Designing a minibinder against a MaoC family dehydratase

A phenylalanine on a strand, flanked by an arginine and an isoleucine, is a landmark of this site on a MaoC family dehydratase from Salinimonas. Nearby loops and short helices supply both oily and polar side chains.

Target sequence: MQTVTREALLASAGQTLPVTDWFTITQSQIDNFADCTHDHQFIHIDAEKAARTPFGSTIAHGFLSLSMLSYFAQSFGLQAEGAVMGINYGLNKVRFITPVKVDSRIRCHASVAEVSQPNPQQIFVTYDITIELEGSDKPALVAQWIGVQVIDNNNQQES

Starting binder, 65 residues with three helices: NFEDFDFEEEFDDLPPENAAAAAAAYMMYFGAGQSIDDILEILEEYYGMTEEQLEEIREKLEEFQ

This is the structural model for those sequences.
Amino acid sequence: MQTVTREALLASAGQTLPVTDWFTITQSQIDNFADCTHDHQFIHIDAEKAARTPFGSTIAHGFLSLSMLSYFAQSFGLQAEGAVMGINYGLNKVRFITPVKVDSRIRCHASVAEVSQPNPQQIFVTYDITIELEGSDKPALVAQWIGVQVIDNNNQQES
Amino acid sequence: NFEDFDFEEEFDDLPPENAAAAAAAYMMYFGAGQSIDDILEILEEYYGMTEEQLEEIREKLEEFQ
Repeated sequence: MQTVTREALLASAGQTLPVTDWFTITQSQIDNFADCTHDHQFIHIDAEKAARTPFGSTIAHGFLSLSMLSYFAQSFGLQAEGAVMGINYGLNKVRFITPVKVDSRIRCHASVAEVSQPNPQQIFVTYDITIELEGSDKPALVAQWIGVQVIDNNNQQES
Repeated sequence: NFEDFDFEEEFDDLPPENAAAAAAAYMMYFGAGQSIDDILEILEEYYGMTEEQLEEIREKLEEFQ
């Protein structure tokens, strides 16, 4: 997470953000996600049956891979000075492209698509997201993700 | 129907690149709930499938509707 002035954030549309480190999706993480979402389809949790598919292994839930955005944003995100919290506002689109096999590594490419401030307390940042899958010429997913930064104007520092 | 799907039989007579794309398409349909039109668009853009290949996949997916 990089702290910038509000002015710099508002001017950041078109900026490419640093690529994140690799993250390994493990079977333990997939199993935990299956438990918390109640999605125990065999392709995620049954290694023997999954090995008999064209994938040759279990695969992560698409939503597990998408949920990693909150983690990746700790690395690539831009934060305005005076921001007191961030809100996961929503997504304009998500496309799941390539299944993520167990023990695959993924990382996030992000750029700033749009920034707006409809009021003094809220800055909306739209990110263009590509989740890269190691060893694949196709991404795991692409998305457009909207975050809101809540600004505390009482202690705001201008630069 | 995903649990009833016979991956070995459905992919046995496809070239490897088409089998991988078809498997991905079935995951998009059953796992992620993506529409057939959206899936075919992804297969064309990212997997480079031809119109004939896309129509074959469309027909297979429509059998599950």

All structures and effects on binding here are computed from models of the interface, and none is measured. Each design is compared with the baseline, the best binder so far, which at first is the starting sequence.

Design 1. The binder's E3, in its opening loop, grazes target F42. What outcome do you predict for complex formation with the replacement E3D? Prediction: complex formation is essentially unaffected, and the baseline stays. D3 brushes target Q41 and F42. Aspartate keeps the charge on a shorter side chain, and such light contact probably depends little on reach.

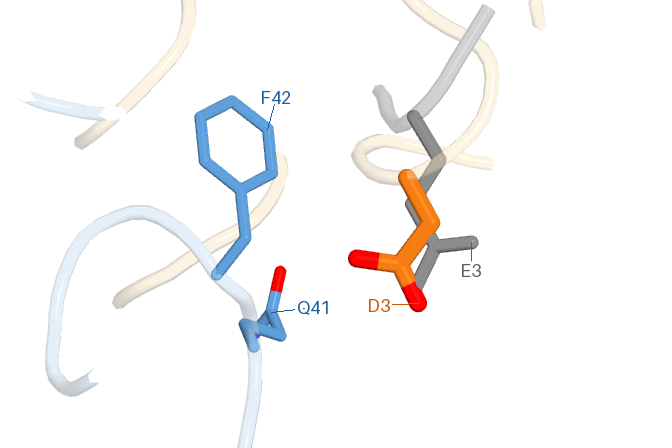
E3D beside target Q41 and F42, with the old side chain gray, the new one orange and target residues blue. These views use one predicted model apiece and draw its polar contacts as dashes; only those that persist from model to model count as bonds in the text.

Design 2. The binder's F2 rests against target F42 and I43, while Y46, in helix 3, lies against target I97 and P139. What is the likely effect of F2Q with Y46F? Prediction: a loss in binding, so neither is kept. The model cannot place this binder reliably. Glutamine may suit the oily patch poorly, or the tyrosine hydroxyl may matter, but the pairing leaves the cause open.

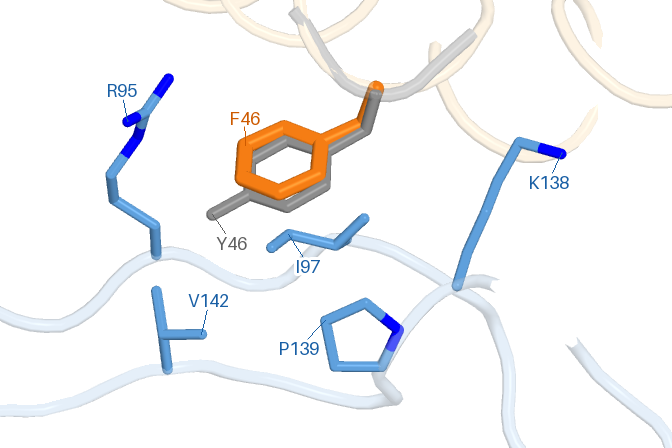
Y46F with target R95, I97, K138, P139 and V142.

Design 3. The binder's G31, in helix 2, makes no lasting contact with the target. Is it true that the G31D variant and the baseline are expected to bind about equally? Prediction: no, the variant binds better and becomes the baseline. D31 hydrogen bonds to target H44 and the backbone of G62. These bonds apparently outweigh the like charge of nearby target D39. Elsewhere, binder F7 gains contact with target F55, while binder M27 leaves target I43.

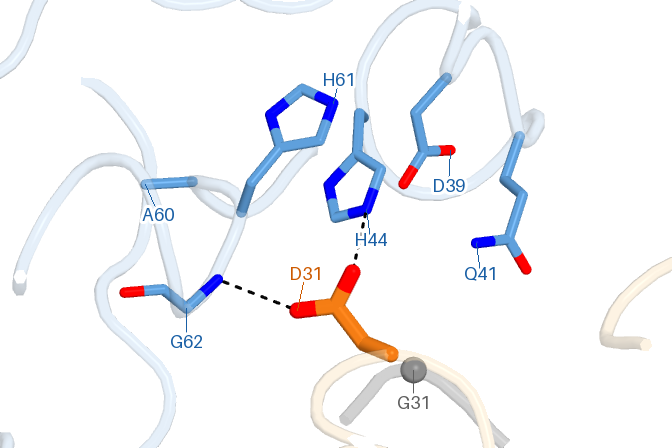
G31D among target D39, Q41, H44, A60, H61 and G62.

Design 4. The binder's M27, in helix 2, nestles among target F55, I59, F96, T98 and P99. Would M27Y hurt the binder's modelled grip? Prediction: no, it improves it, and Y27 joins D31 in the baseline. Tyrosine keeps those neighbours and also reaches target G62. A broad, rigid ring probably fills this largely hydrophobic hollow more completely than a slender methionine.

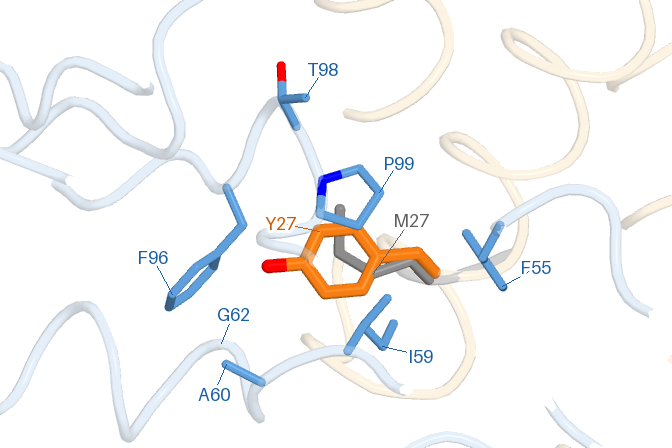
M27Y surrounded by target F55, I59, A60, G62, F96, T98 and P99.

Design 5. The binder's I42, in helix 3, leans on target R95 and I97. True or false: is I42V expected to favor binding relative to the baseline? Prediction: false, binding is about the same, and I42 stays. Valine reaches the same partners, so the extra methyl group seems dispensable. New contacts elsewhere, including a salt bridge from binder E3 to target K49, bring no net benefit.

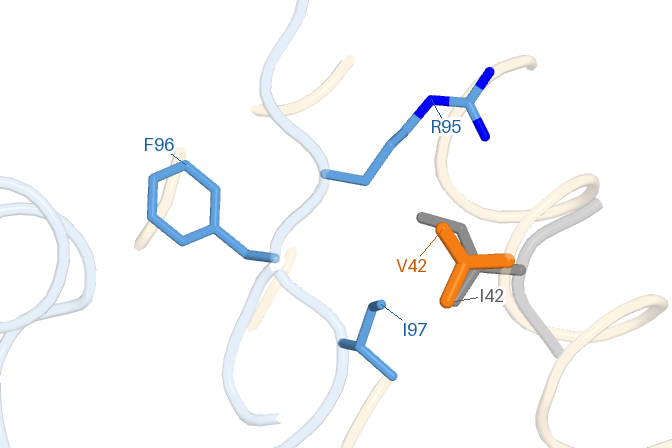
I42V next to target R95, F96 and I97.

Design 6. The binder's A23, in helix 2, touches target F55. Its Y47, in helix 3, hydrogen bonds to the backbone of target I97 and rests against K138. How do you expect A23L with Y47E to affect complex formation? Prediction: it is strongly disfavored, and both are dropped. No dependable binding pose emerges. Leucine could crowd F55, and glutamate lacks tyrosine's ring and hydroxyl, but this design cannot separate those possibilities.

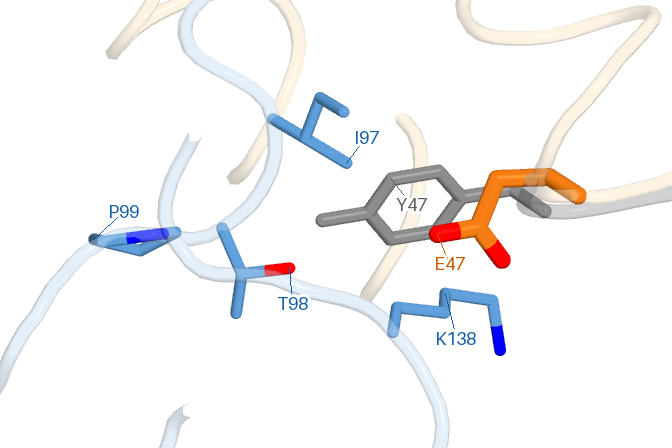
Y47E near target I97, T98, P99 and K138.

Design 7. The baseline still has the small A23 against target F55. What is A23E likely to do? Prediction: binding weakens, so alanine stays. E23 keeps touching F55 and forms a salt bridge with target K101. However, binder F2 loses its backbone hydrogen bond to target Q41, F7 leaves target F42, and F11 leaves target P54. Accommodating the longer, charged side chain may push the binder's first helix and opening loop out of place.

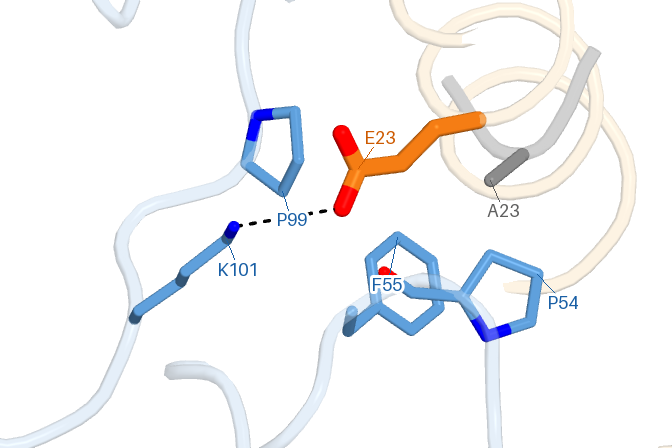
A23E with target P54, F55, P99 and K101.

Design 8. The binder's Y26, in helix 2, has no regular partner on the target. Is it true that Y26L and the baseline should bind about equally in the model? Prediction: yes, about equally, and the baseline is unchanged. Leucine also stays clear of the target, which may explain the indifference. Binder E3 picks up contact with target F42 and a salt bridge to K49, without an overall gain.

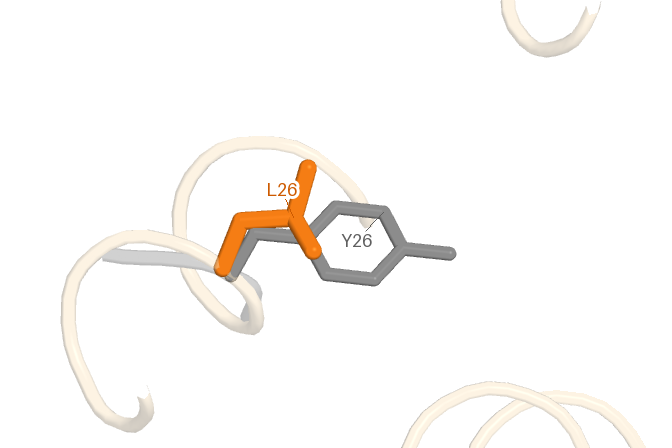
Y26L, with no target residue close enough to be drawn.

Design 9. Return to the binder's A23 and its contact with target F55. Would A23S be expected to hurt the binder's grip? Prediction: no, binding holds steady, and the baseline stands. Serine maintains the contact with F55. Set beside the glutamate result, this suggests that a little polarity is acceptable here as long as the side chain stays small.

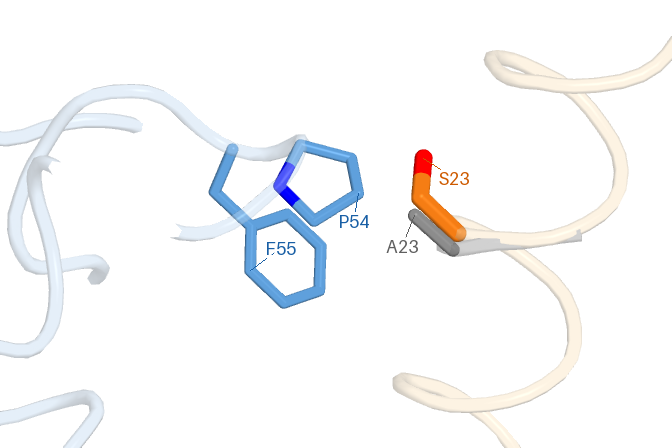
A23S beside target P54 and F55.

Design 10. In helix 3, the binder's E45 only skims target R95, while Y47 bonds to the backbone of target I97 and touches K138. True or false: is E45V with Y47F expected to favor binding? Prediction: false, the pair disfavors it and is discarded. V45 loses touch with the target. F47 lies against I97 and K138 but lacks the hydroxyl for the hydrogen bond, and binder Y27 slips from target G62. The missing bond is a plausible cause, though removing the acid near R95 could also contribute.

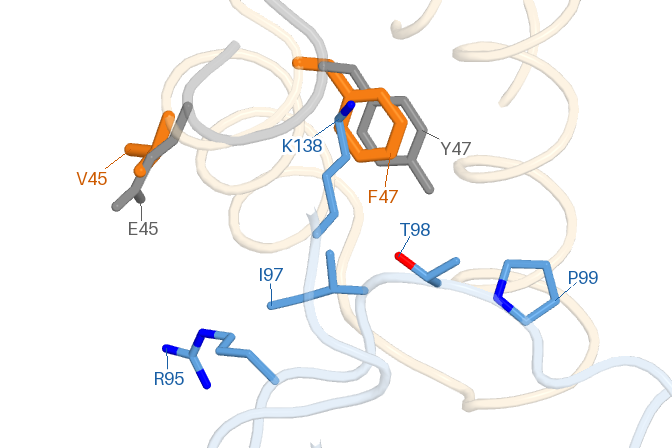
Y47F and E45V with target R95, I97, T98, P99 and K138.

Design 11. The binder's Q34, in the loop after helix 2, lies against target F96 and hydrogen bonds to its backbone. What do you predict for complex formation with Q34I? Prediction: it is strongly disfavored, so Q34 remains. Isoleucine hardly reaches F96, and the binder shifts on the target. Glutamine's amide probably holds the binder in register by pairing with the strand's backbone, which a hydrocarbon side chain cannot do.

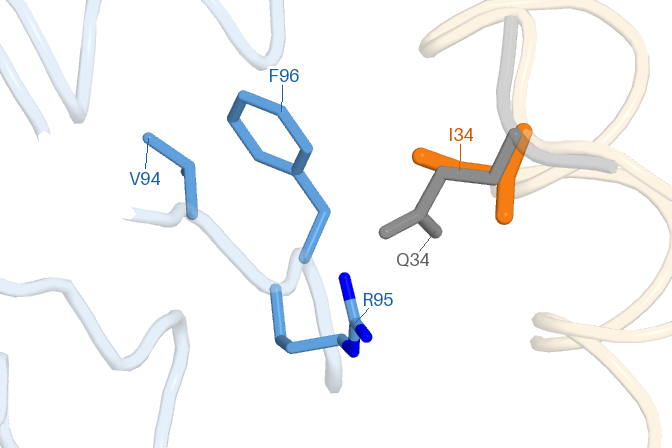
Q34I alongside target V94, R95 and F96.

Design 12. The binder's M28, in helix 2, also presses against target F96. What is the likely effect of M28L? Prediction: a loss in binding, and methionine is retained. Leucine still touches F96, but the neighbouring binder Y27 no longer does. A branched side chain may fit less easily than flexible methionine where several residues share the same target ring.

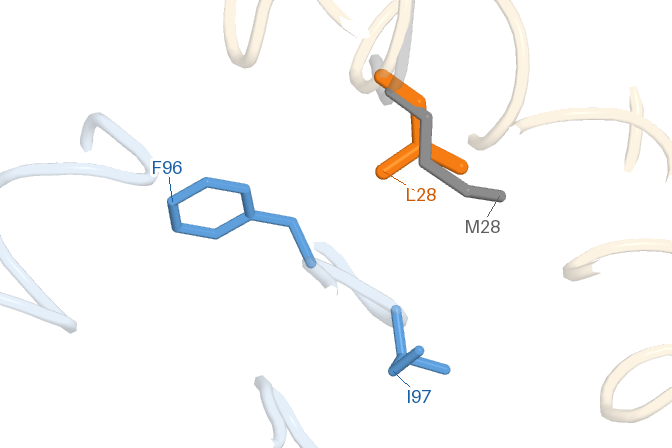
M28L next to target F96 and I97.

Design 13. The binder's F11, in helix 1, rests on target P54. Is it true that F11Y and the baseline are expected to bind about equally? Prediction: yes, so the baseline carries on with F11. Tyrosine preserves the contact with P54. Aromatic rings often sit well against proline, and the added hydroxyl appears to make little difference.

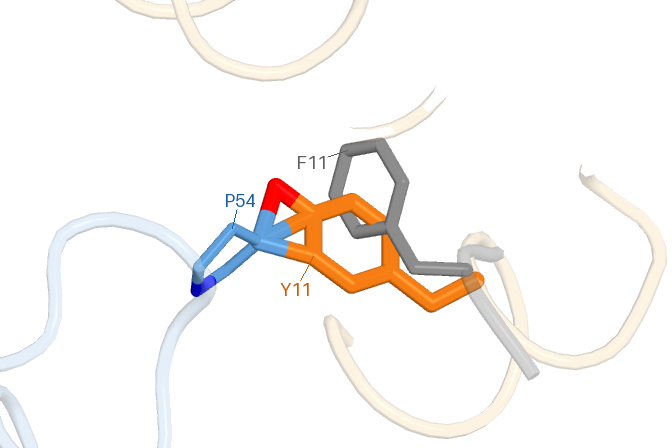
F11Y against target P54.

Design 14. The binder's Y47 still bonds to the backbone of target I97 and lies against K138. Would Y47E alone hurt the modelled grip? Prediction: yes, it weakens binding greatly and is rejected. The model again finds no reliable pose. Glutamate might seem a natural partner for lysine, but charge apparently cannot stand in for the ring and hydroxyl. This replacement is enough to account for design 6, leaving the effect of A23L unknown.

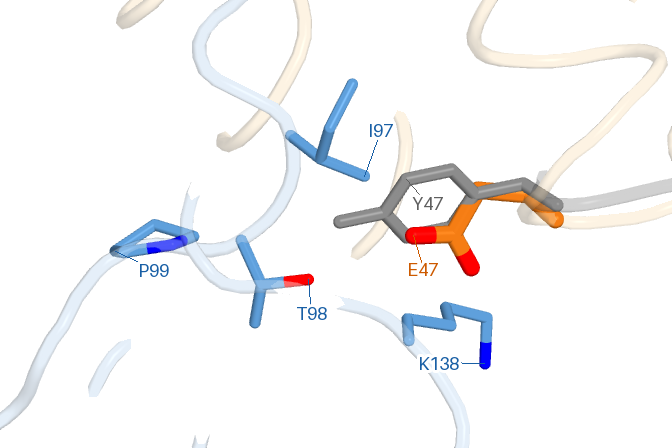
Y47E with target I97, T98, P99 and K138.

Design 15. The binder's A19 and A20, early in helix 2, make no consistent target contact. True or false: is A19H with A20E expected to favor binding? Prediction: true, and both enter the baseline. H19 remains without a steady partner, and E20 just grazes target K138. Attraction between those opposite charges may help, but such slight contact explains little, and neither replacement can be credited alone.

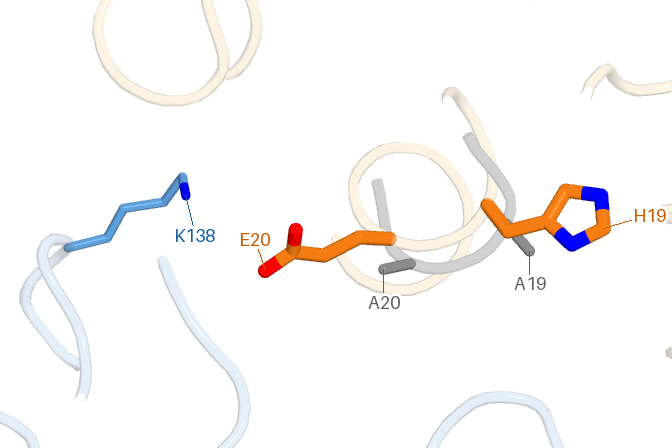
A20E and A19H with target K138.

Design 16. The binder's F7, in helix 1, sits among target F42, T53, P54 and F55. How do you expect F7Y to affect complex formation? Prediction: it is disfavored, so F7 is kept. Of those neighbours, tyrosine retains only T53. Unlike position 11, this more enclosed spot probably has no comfortable place for a hydroxyl, forcing the ring away from its hydrophobic partners.

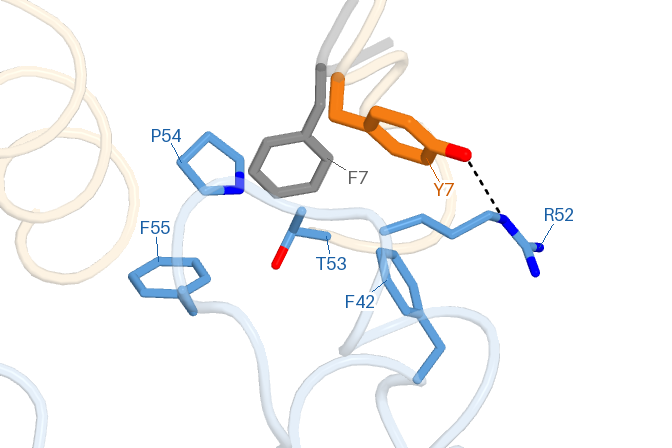
F7Y near target F42, R52, T53, P54 and F55.

Design 17. In the baseline that now carries H19 and E20, the binder's Y26 still has no steady target contact. What is the likely effect of Y26L here? Prediction: a loss in binding, and tyrosine stays. Leucine makes no steady contact either, so the interface does not explain the decline. The same replacement was neutral in design 8, a reminder that a result may not transfer between baselines.

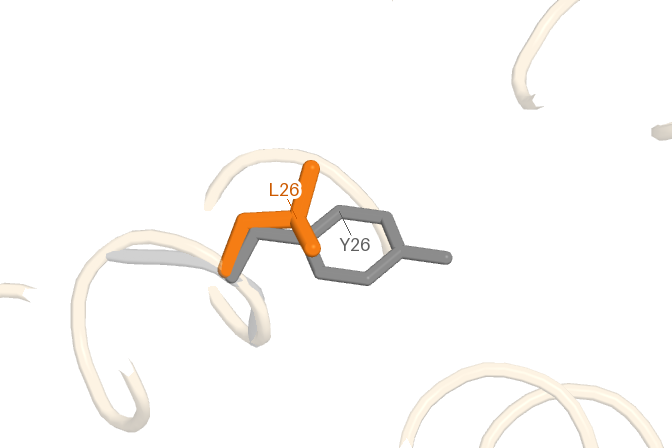
Y26L, with no target residue near enough to show.

Design 18. Consider again the binder's Y47, bonded to the backbone of target I97 and touching K138. Is it true that Y47K and the baseline are expected to bind about equally? Prediction: no, the variant binds far worse and is set aside. Lysine hydrogen bonds to target T98 instead. Binder H19 and A23 meet target P54, and E20 forms a salt bridge with target K101, but binder F2 and E3 lose their hydrogen bonds to the target backbone, and F2 leaves target F55. Since neither charge works at position 47, tyrosine's shape and hydrogen bond probably matter most.

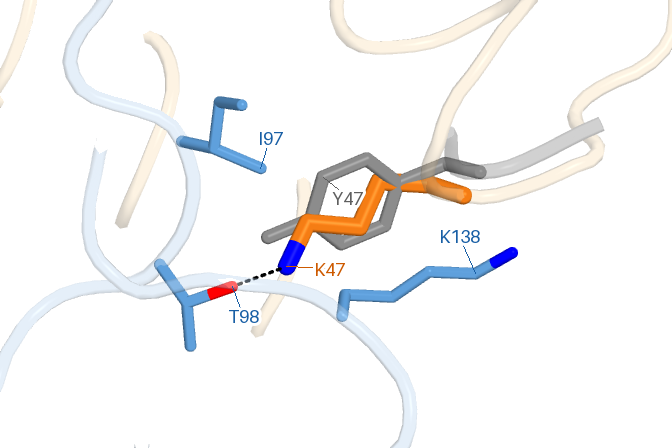
Y47K beside target I97, T98 and K138.

The best binder overall is design 15, which carries G31D, M27Y, A19H and A20E. It is predicted to bind far better than the start, with a confidently modelled interface.

Final binder: NFEDFDFEEEFDDLPPENHEAAAAAYYMYFDAGQSIDDILEILEEYYGMTEEQLEEIREKLEEFQ

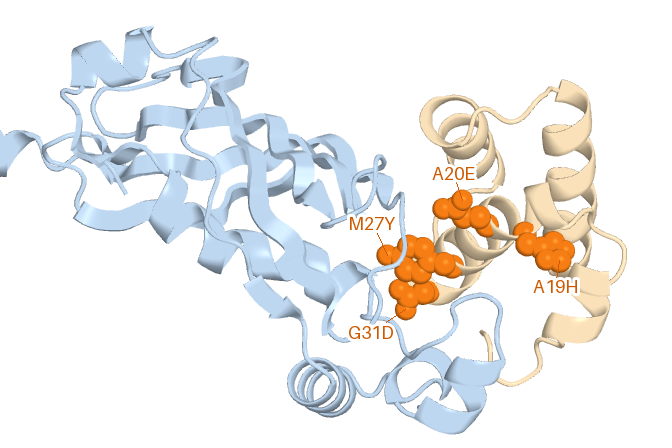
The final complex, with the target pale blue, the binder pale orange and side chains that differ from the start as orange spheres.

What does this target want? The predictions favor a binder that covers hydrophobic surfaces while hydrogen bonding to the backbone beside them. Along the target's F96 and I97, they favor glutamine at binder position 34 and tyrosine at 47, with flexible methionine at 28. They favor tyrosine at 27 for the hollow bounded by target F55, I59 and F96, and aspartate at 31 to reach target H44 and G62. Phenylalanine at 7 suits the patch around target F42 and P54. Binder F2 and Y46 add packing, though neither was changed alone, and H19 with E20 is favored as a pair.

There is some latitude: phenylalanine or tyrosine at binder position 11, isoleucine or valine at 42, alanine or serine at 23, and either acid at 3. The predictions argue most strongly against a charge at 47 or isoleucine at 34, and also against tyrosine at 7, leucine at 28 and glutamate at 23. In these models, a new salt bridge does not make up for lost packing and lost hydrogen bonds to the target's backbone.